The starting design is an antibody Fv, a heavy and a light variable domain, set against a cytoplasmic protein from Burkholderiales, or possibly one domain of it.

Target: MPKLNLIVHGSFLAALLALSGGAALAQDPTKVAPEIYKVTSDNQYARVLDIHLKPGAKSPMHSHPGYVAVALTPCKVRFSTPGGKSQEVEFKSGEASWRDSESHSVENLGTAECHVMNIEVKNATKEKKK

Starting design: VH: EVQLVQSGPELKKPGASVKVSCKASGYTFTSHYINWVRQAPGQGLEWMGWIDTKTGETTYADDFKGRFVFSLDTSVSTAYLQISSLKAEDTAVYYCERLWDPDNWGQGTLVTVSS VL: DIQVTQSPSSLSASVGDRVTITCITSTDVHNKLNWYQQKPGKVPKLLISGATTLEPGVPSRFSGSGSGTDFTLTISSLQPEDVATYYCLQYAAVALTFGQGTKVEIK

Computed backbone of the complex, before any changes:
Amino acid sequence: MPKLNLIVHGSFLAALLALSGGAALAQDPTKVAPEIYKVTSDNQYARVLDIHLKPGAKSPMHSHPGYVAVALTPCKVRFSTPGGKSQEVEFKSGEASWRDSESHSVENLGTAECHVMNIEVKNATKEKKK
Amino acid sequence: EVQLVQSGPELKKPGASVKVSCKASGYTFTSHYINWVRQAPGQGLEWMGWIDTKTGETTYADDFKGRFVFSLDTSVSTAYLQISSLKAEDTAVYYCERLWDPDNWGQGTLVTVSS
Amino acid sequence: DIQVTQSPSSLSASVGDRVTITCITSTDVHNKLNWYQQKPGKVPKLLISGATTLEPGVPSRFSGSGSGTDFTLTISSLQPEDVATYYCLQYAAVALTFGQGTKVEIK
């Protein structure tokens, strides 16, 4: 079994914790897909992501805490969970919905850009708590 | 009928390499990820990682980063697991798997590594 | 990575007994948990998806319950053909995790 020598206690751990600031999200979408997911606001209560997914594009797998998704355009998308279970979903412009913490990839099945705002909720649950 | 058919058993010496194939049929290959799962003799299931058959994106479990490489040949609907620098502890059955819709497991490929 | 702890590691029960197997995850996985059955010498088979959804062809004596971090697989009346090792799998994180398995035997 390979060793986990990259996890270092002490002063290196502090640096690793800073670099893993997105470790509350196992795969932060703004890190793994910065061309799609852009931060527009980030404070002690919420982080707001502005999302532009071009027609036919599929995001890498990424993770969200619990969040509200607001479709700013109509969107027809395919969500895939880790391991590849998929579901097709259609959103109407202005439709808002709560989504629990999840990991997924998203494919735009439509012919127009999918524009969504995600409002991630902070301090409801910290990753270390569970 | 969905099927995942794996290559036959392998007997290898330490330090060699092996490439296990997993040929899919009965569905659109790029519509589902392929997961790889290891089961050492008498042991439980270990998830090794997945590959997105549409994009080629991969993820490996921590214990499988390095010597284990997933790849695809979409022209023949086949996923591959390559293991380099084989060690005795790599002796196991290796499964390819489609998680659901519906779930389907390859029959497993026994890789035996011995002096 | 999310740790998944299964209990018990093994159990022995009589035909007709109610059997419960527990999975506990280190973080909230909501309903993103599957249960698998592996009979001796066979490939694994999905029984329950999404914590509670019984897969087609699976006998109704199997059920799944729980959400968040605590999950249970129940066999309401154990049958001889249920001798197997049972595994849970979380798929909430990008990296998936199996529980270590529960071996079920008949007394």

Residues are numbered sequentially along each chain. Heavy Tyr33, Asn35, Trp50 and Leu99 and light Tyr91 and Leu96 gather around the target's turn from Thr81 to Gly84. Heavy Tyr33 and Trp50 and light Val94 meet target Met61, while heavy Asp52, Lys54 and Asp101 form salt bridges with target Lys58, Glu107 and Lys85, respectively. All structures and outcomes here are model predictions, untested by experiment.

## Candidate 1: light 96

Light Leu96Asp versus the starting design: a large predicted binding advantage to the start. Leucine rests against target Pro82 and Gly83, and with aspartate the model cannot place the antibody reliably. A charge is probably costly against this nonpolar patch.

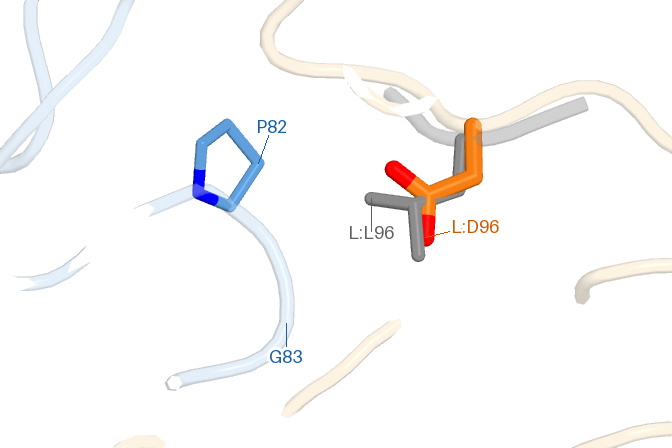
Light Leu96Asp overlaid on the earlier pose by target Pro82 and Gly83, with the old side chain gray, the new one orange and target residues blue. Here and below, any dashes link polar atoms that lie close in one sampled model; some don't hold up in repeat predictions, and the text doesn't count them.

## Candidate 2: heavy 50 and 52, light 94

For heavy Trp50Phe + heavy Asp52Tyr + light Val94Met, the model expects binding to fall sharply. No dependable pose emerges. The changes shrink the ring against target Met61 and Gly83, remove the charge paired with target Lys58, and lengthen a side chain beside target Gln27 and Met61. Any could be responsible.

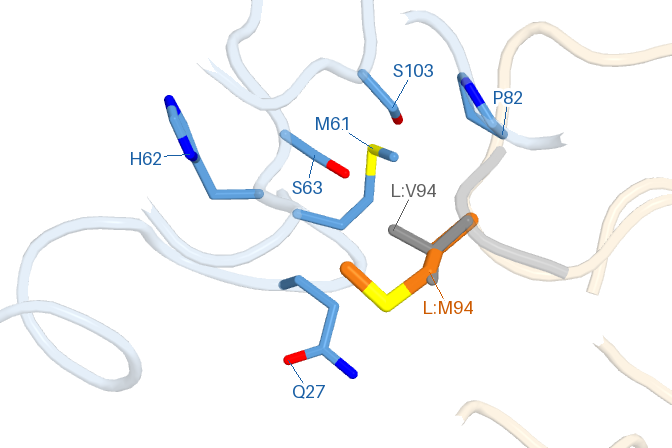
Light Val94Met overlaid on the earlier pose, near target Gln27, Met61 and Pro82.

## Candidate 3: heavy 33

Against the target, heavy Tyr33Ala is predicted to perform far worse than the running best. Tyrosine covers target Met61, Gly83 and Gly84 and hydrogen-bonds to target Ser105. Alanine has neither ring nor hydroxyl, which may be why its placement is uncertain.

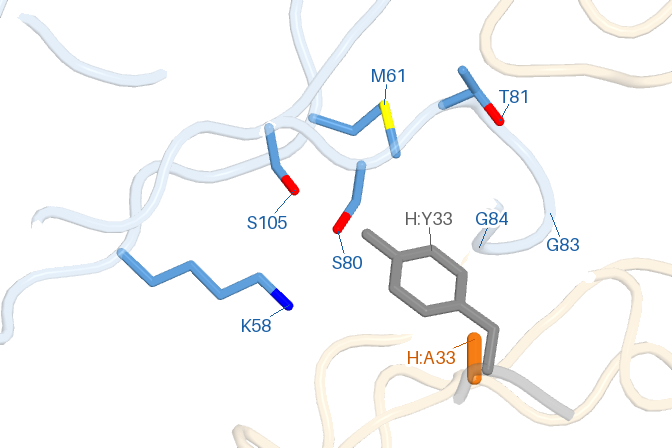
Heavy Tyr33Ala overlaid on the earlier pose, with target Met61, Gly83, Gly84 and Ser105.

## Candidate 4: light 96

Light Leu96Tyr versus the running best: the prediction heavily favors the running best. Leucine's fit against target Pro82 and Gly83 gives way to an unresolved pose. With both aspartate and tyrosine faring poorly, the site seems to prefer something compact and nonpolar.

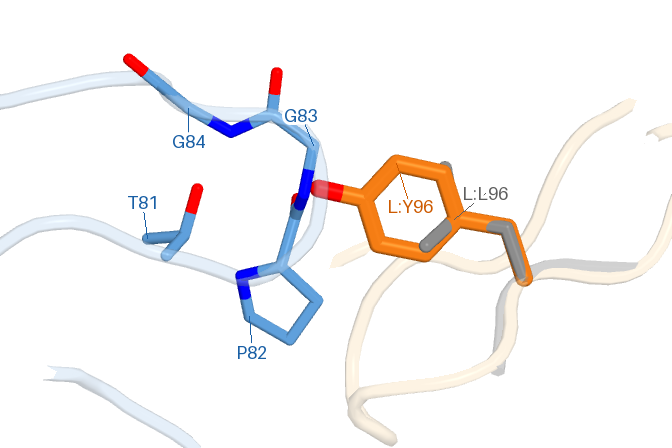
Light Leu96Tyr overlaid on the earlier pose, beside target Thr81 through Gly84.

## Candidate 5: heavy 33

For heavy Tyr33Val, the model expects a steep drop in binding. It finds no convincing arrangement. Valine is hydrophobic, but probably too short to span target Met61 and the glycines, and it cannot hydrogen-bond to target Ser105.

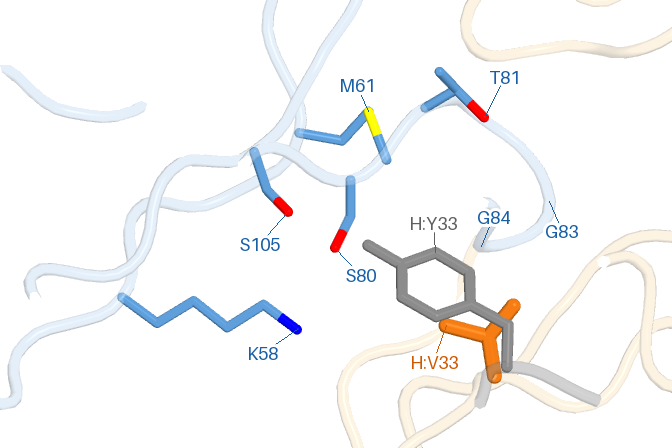
Heavy Tyr33Val overlaid on the earlier pose, with target Met61, Gly83, Gly84 and Ser105.

## Candidate 6: heavy 55

Heavy Thr55Leu is predicted to perform better than the running best, and is carried forward. Both side chains touch target Lys58, but leucine may cover the lysine's hydrocarbon stem more fully. The antibody also shifts: heavy Lys54 reaches target Lys58, and heavy Leu99 picks up the contact with target Lys85 that heavy Trp100 loses.

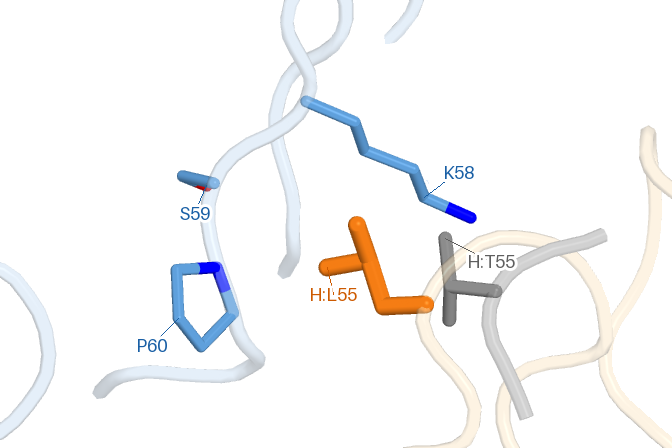
Heavy Thr55Leu beside target Lys58, Ser59 and Pro60.

## Candidate 7: heavy 55, light 28 and 96

Heavy Leu55Tyr + light Asp28Ser + light Leu96Met versus the running best: a wide predicted margin for the running best. The variant has no trustworthy pose. Light Asp28 only grazes target Thr125, so the leucines against target Lys58 and Pro82 look like the likelier losses, though the effects cannot be separated.

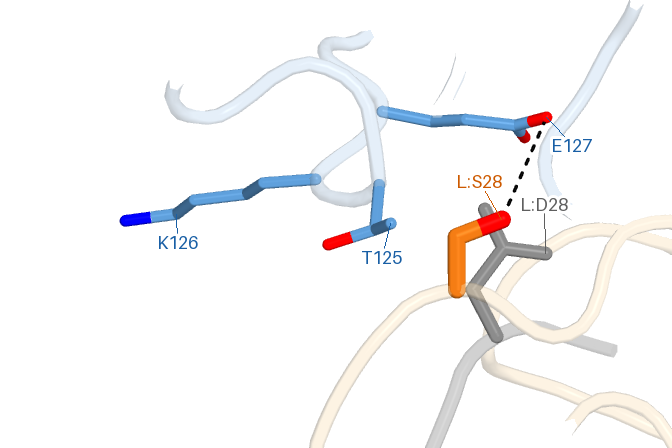
Light Asp28Ser near target Thr125, Lys126 and Glu127.

## Candidate 8: heavy 99

For heavy Leu99His, the model expects binding to rise, making this the running best. Leucine lies along target Gly83, Gly84 and Lys85. Histidine keeps both glycines and adds a hydrogen bond to the Gly83 backbone, while heavy Tyr33 gains target Thr81. Glycines leave the backbone exposed, so a polar ring plausibly suits this turn.

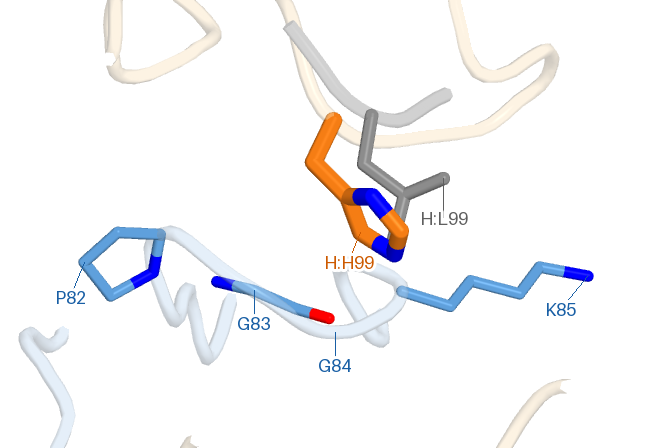
Heavy Leu99His by target Pro82 through Lys85, with the old binder overlaid on the new pose.

## Candidate 9: heavy 99

Heavy His99Met is predicted to perform worse than the running best. Methionine touches only target Gly83 and lacks histidine's hydrogen bond, a likely cost. As the pose moves, heavy Tyr33 loses target Thr81 and Pro82, and heavy Asn35 switches its hydrogen bond from the target's Pro82 backbone to Gly83. Heavy Trp50 and light Leu96 also reach that glycine, but histidine stays.

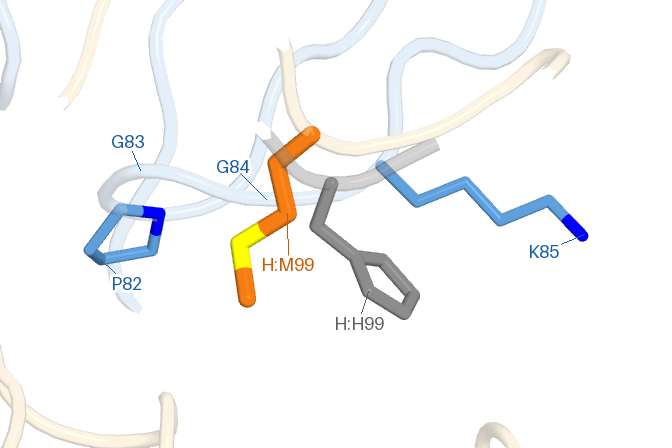
Heavy His99Met beside target Pro82 through Lys85.

## Candidate 10: heavy 57

Heavy Glu57Gln versus the running best: a predicted tie, so glutamate stays. Both lie against target Pro60 and Met61 and hydrogen-bond to the Met61 backbone, suggesting the charge is dispensable. The salt bridge from heavy Asp101 to target Lys85 disappears without evident cost.

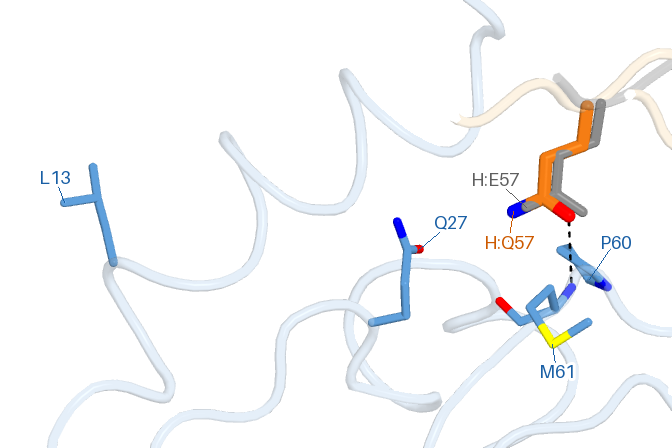
Heavy Glu57Gln beside target Pro60 and Met61.

## Candidate 11: light 52

For light Thr52Arg, the model expects binding to hold. Neither side chain makes lasting contact with the target, so the added charge probably has no partner. Threonine stays.

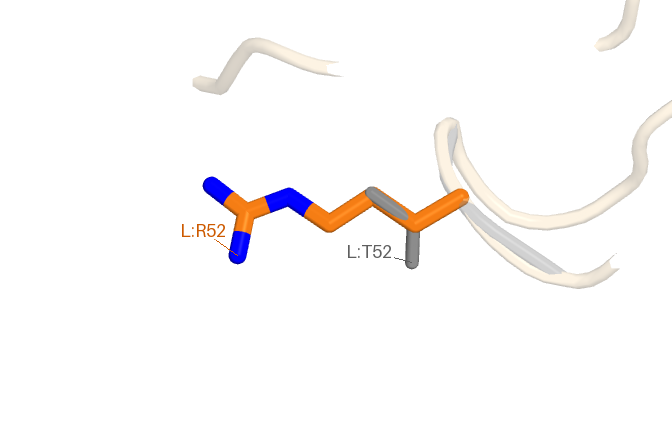
Light Thr52Arg, with the old binder overlaid on the new pose and no target residue close enough to draw.

## Candidate 12: light 91

Light Tyr91Leu is predicted to perform far worse than the running best. Tyrosine lies across target Gly83 and Gly84, whereas leucine reaches only Gly83. A flat ring likely covers this stretch of bare backbone better than a branched side chain.

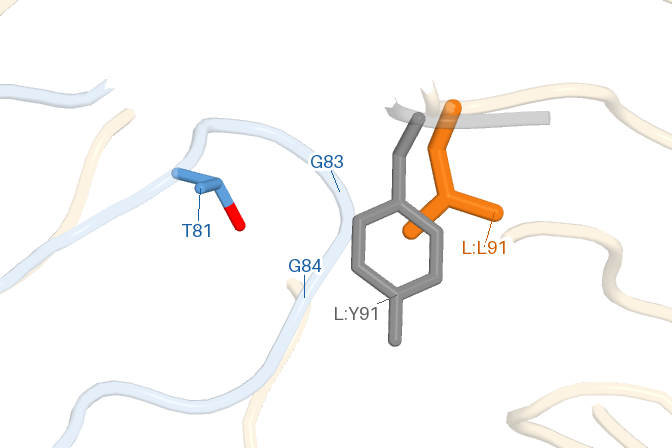
Light Tyr91Leu near target Thr81, Gly83 and Gly84.

## Candidate 13: heavy 33

Heavy Tyr33Glu versus the running best: a large predicted advantage to the running best. In a shifted pose, glutamate keeps the hydrogen bond to target Ser105 and adds a salt bridge to target Lys58, but gives up tyrosine's contacts with target Met61, Ser80, Thr81 and Pro82. Together with alanine and valine, this points to the ring's broad coverage as what matters.

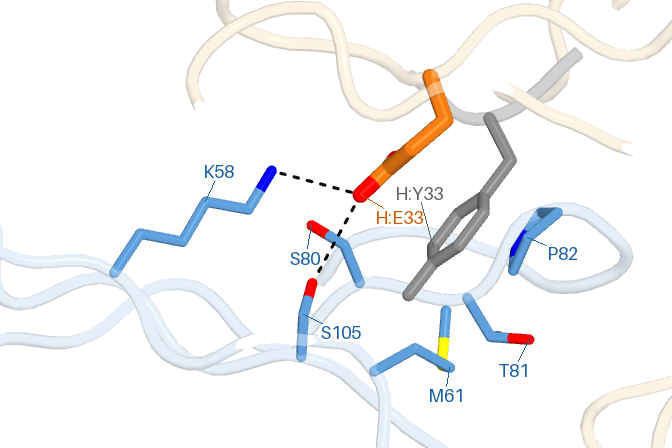
Heavy Tyr33Glu among target Lys58, Met61, Ser80 through Pro82 and Ser105.

## Candidate 14: heavy 99 and 100, light 92

For heavy His99Met + heavy Trp100Asp + light Ala92Phe, the model expects binding to rise substantially, and all three are carried forward.

Heavy Met99 gives up histidine's hydrogen bond to target Gly83 but forms a backbone-to-backbone one with target Lys85. Where heavy Trp100 only touched that lysine, aspartate also hydrogen-bonds to the backbone and side chain of target Ser86. Light Phe92 trades alanine's backbone hydrogen bonds to target Ser103 for contact with target Ser101. The pose shifts, moving heavy Tyr33 and Asn35 toward target Gly83.

Methionine alone was predicted to weaken binding, so the gain seems to need one or both companions. The new bonds along the target's strand are a plausible source, but no variant isolates them.

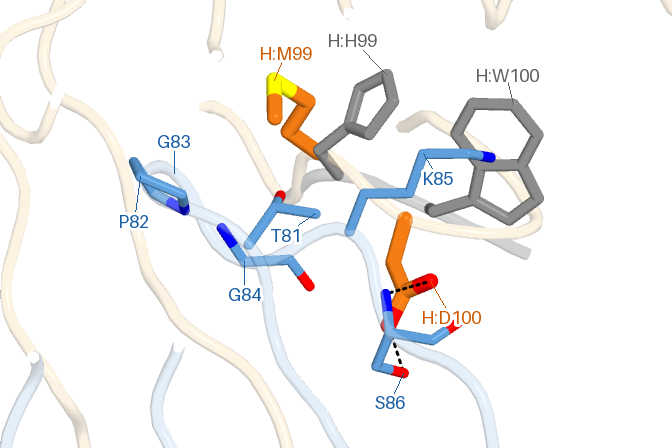
Heavy His99Met and Trp100Asp by target Gly83 through Ser86, with the old binder overlaid on the new pose.

## Candidate 15: heavy 33 and 55, light 96

Heavy Tyr33Asp + heavy Leu55Phe + light Leu96Tyr is predicted to perform far worse than the running best. The model cannot settle on a pose. Removing the heavy 33 ring and putting tyrosine at light 96 each fared badly before, so little can be concluded about phenylalanine replacing the leucine against target Lys58 and Pro60.

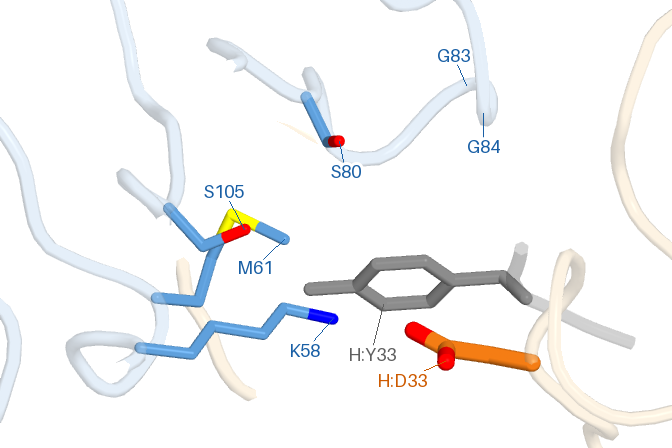
Heavy Tyr33Asp among target Lys58, Met61, Gly83, Gly84 and Ser105.

## Candidate 16: light 96

Light Leu96Tyr versus the current running best: the running best is far ahead in predicted binding. Tyrosine keeps leucine's contacts with target Pro82 and Gly83 and even hydrogen-bonds to their backbones. But the antibody moves: light Tyr91 loses target Thr81 and Lys85, and heavy Met99 loses target Gly83. Despite new contacts elsewhere, including heavy Ser31 with target Arg78, the larger ring appears to unseat its neighbors.

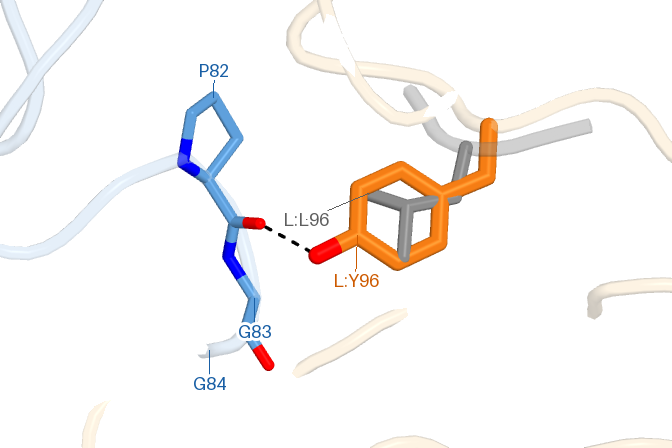
Light Leu96Tyr beside target Pro82, Gly83 and Gly84.

## Candidate 17: light 94

For light Val94Arg, the model expects binding to stay about level, so valine remains. Arginine keeps the contact with target Met61 and reaches target Gln27 in a shifted pose. The position seems to have room for a long side chain without rewarding it.

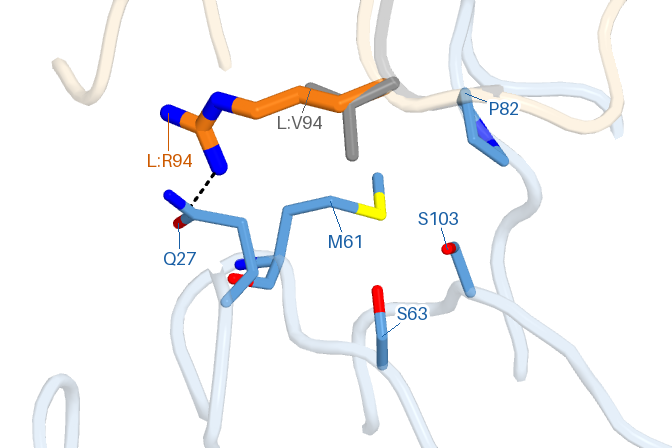
Light Val94Arg near target Gln27, Met61 and Ser63.

## The final design

The best design overall is candidate 14, which differs from the start by heavy Thr55Leu + heavy Leu99Met + heavy Trp100Asp + light Ala92Phe. It is predicted to bind far better, with a confidently modelled interface.

Final design: VH: EVQLVQSGPELKKPGASVKVSCKASGYTFTSHYINWVRQAPGQGLEWMGWIDTKLGETTYADDFKGRFVFSLDTSVSTAYLQISSLKAEDTAVYYCERMDDPDNWGQGTLVTVSS VL: DIQVTQSPSSLSASVGDRVTITCITSTDVHNKLNWYQQKPGKVPKLLISGATTLEPGVPSRFSGSGSGTDFTLTISSLQPEDVATYYCLQYFAVALTFGQGTKVEIK

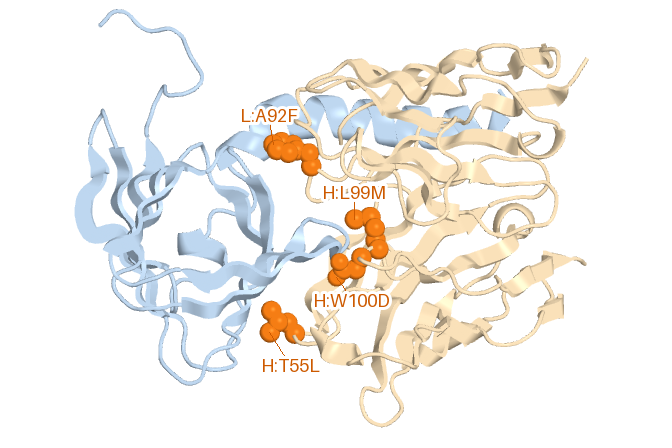
The whole final complex, target pale blue and binder pale orange, with side chains that differ from the start as orange spheres.

## What this target wants

The predictions favor a close fit around the target's Pro82, Gly83 and Gly84 turn: tyrosine rings at heavy 33 and light 91, and a compact, nonpolar leucine at light 96. Heavy Asn35 and Trp50 complete that fit, though neither was changed alone.

Beside target Lys58, they favor leucine over threonine at heavy 55, with heavy Asp52 and Lys54 keeping their salt bridges. Along target Gly83 to Ser86, they favor hydrogen bonds to exposed backbone, from histidine at heavy 99 or, better, from heavy Met99 and Asp100 as a set with light Phe92. Heavy 57, light 52 and light 94 tolerate the changes tried, without gain.

The predictions argue against small or acidic residues at heavy 33, leucine at light 91, and aspartate or tyrosine at light 96. A new hydrogen bond or salt bridge does not appear to make up for a disturbed fit around the turn.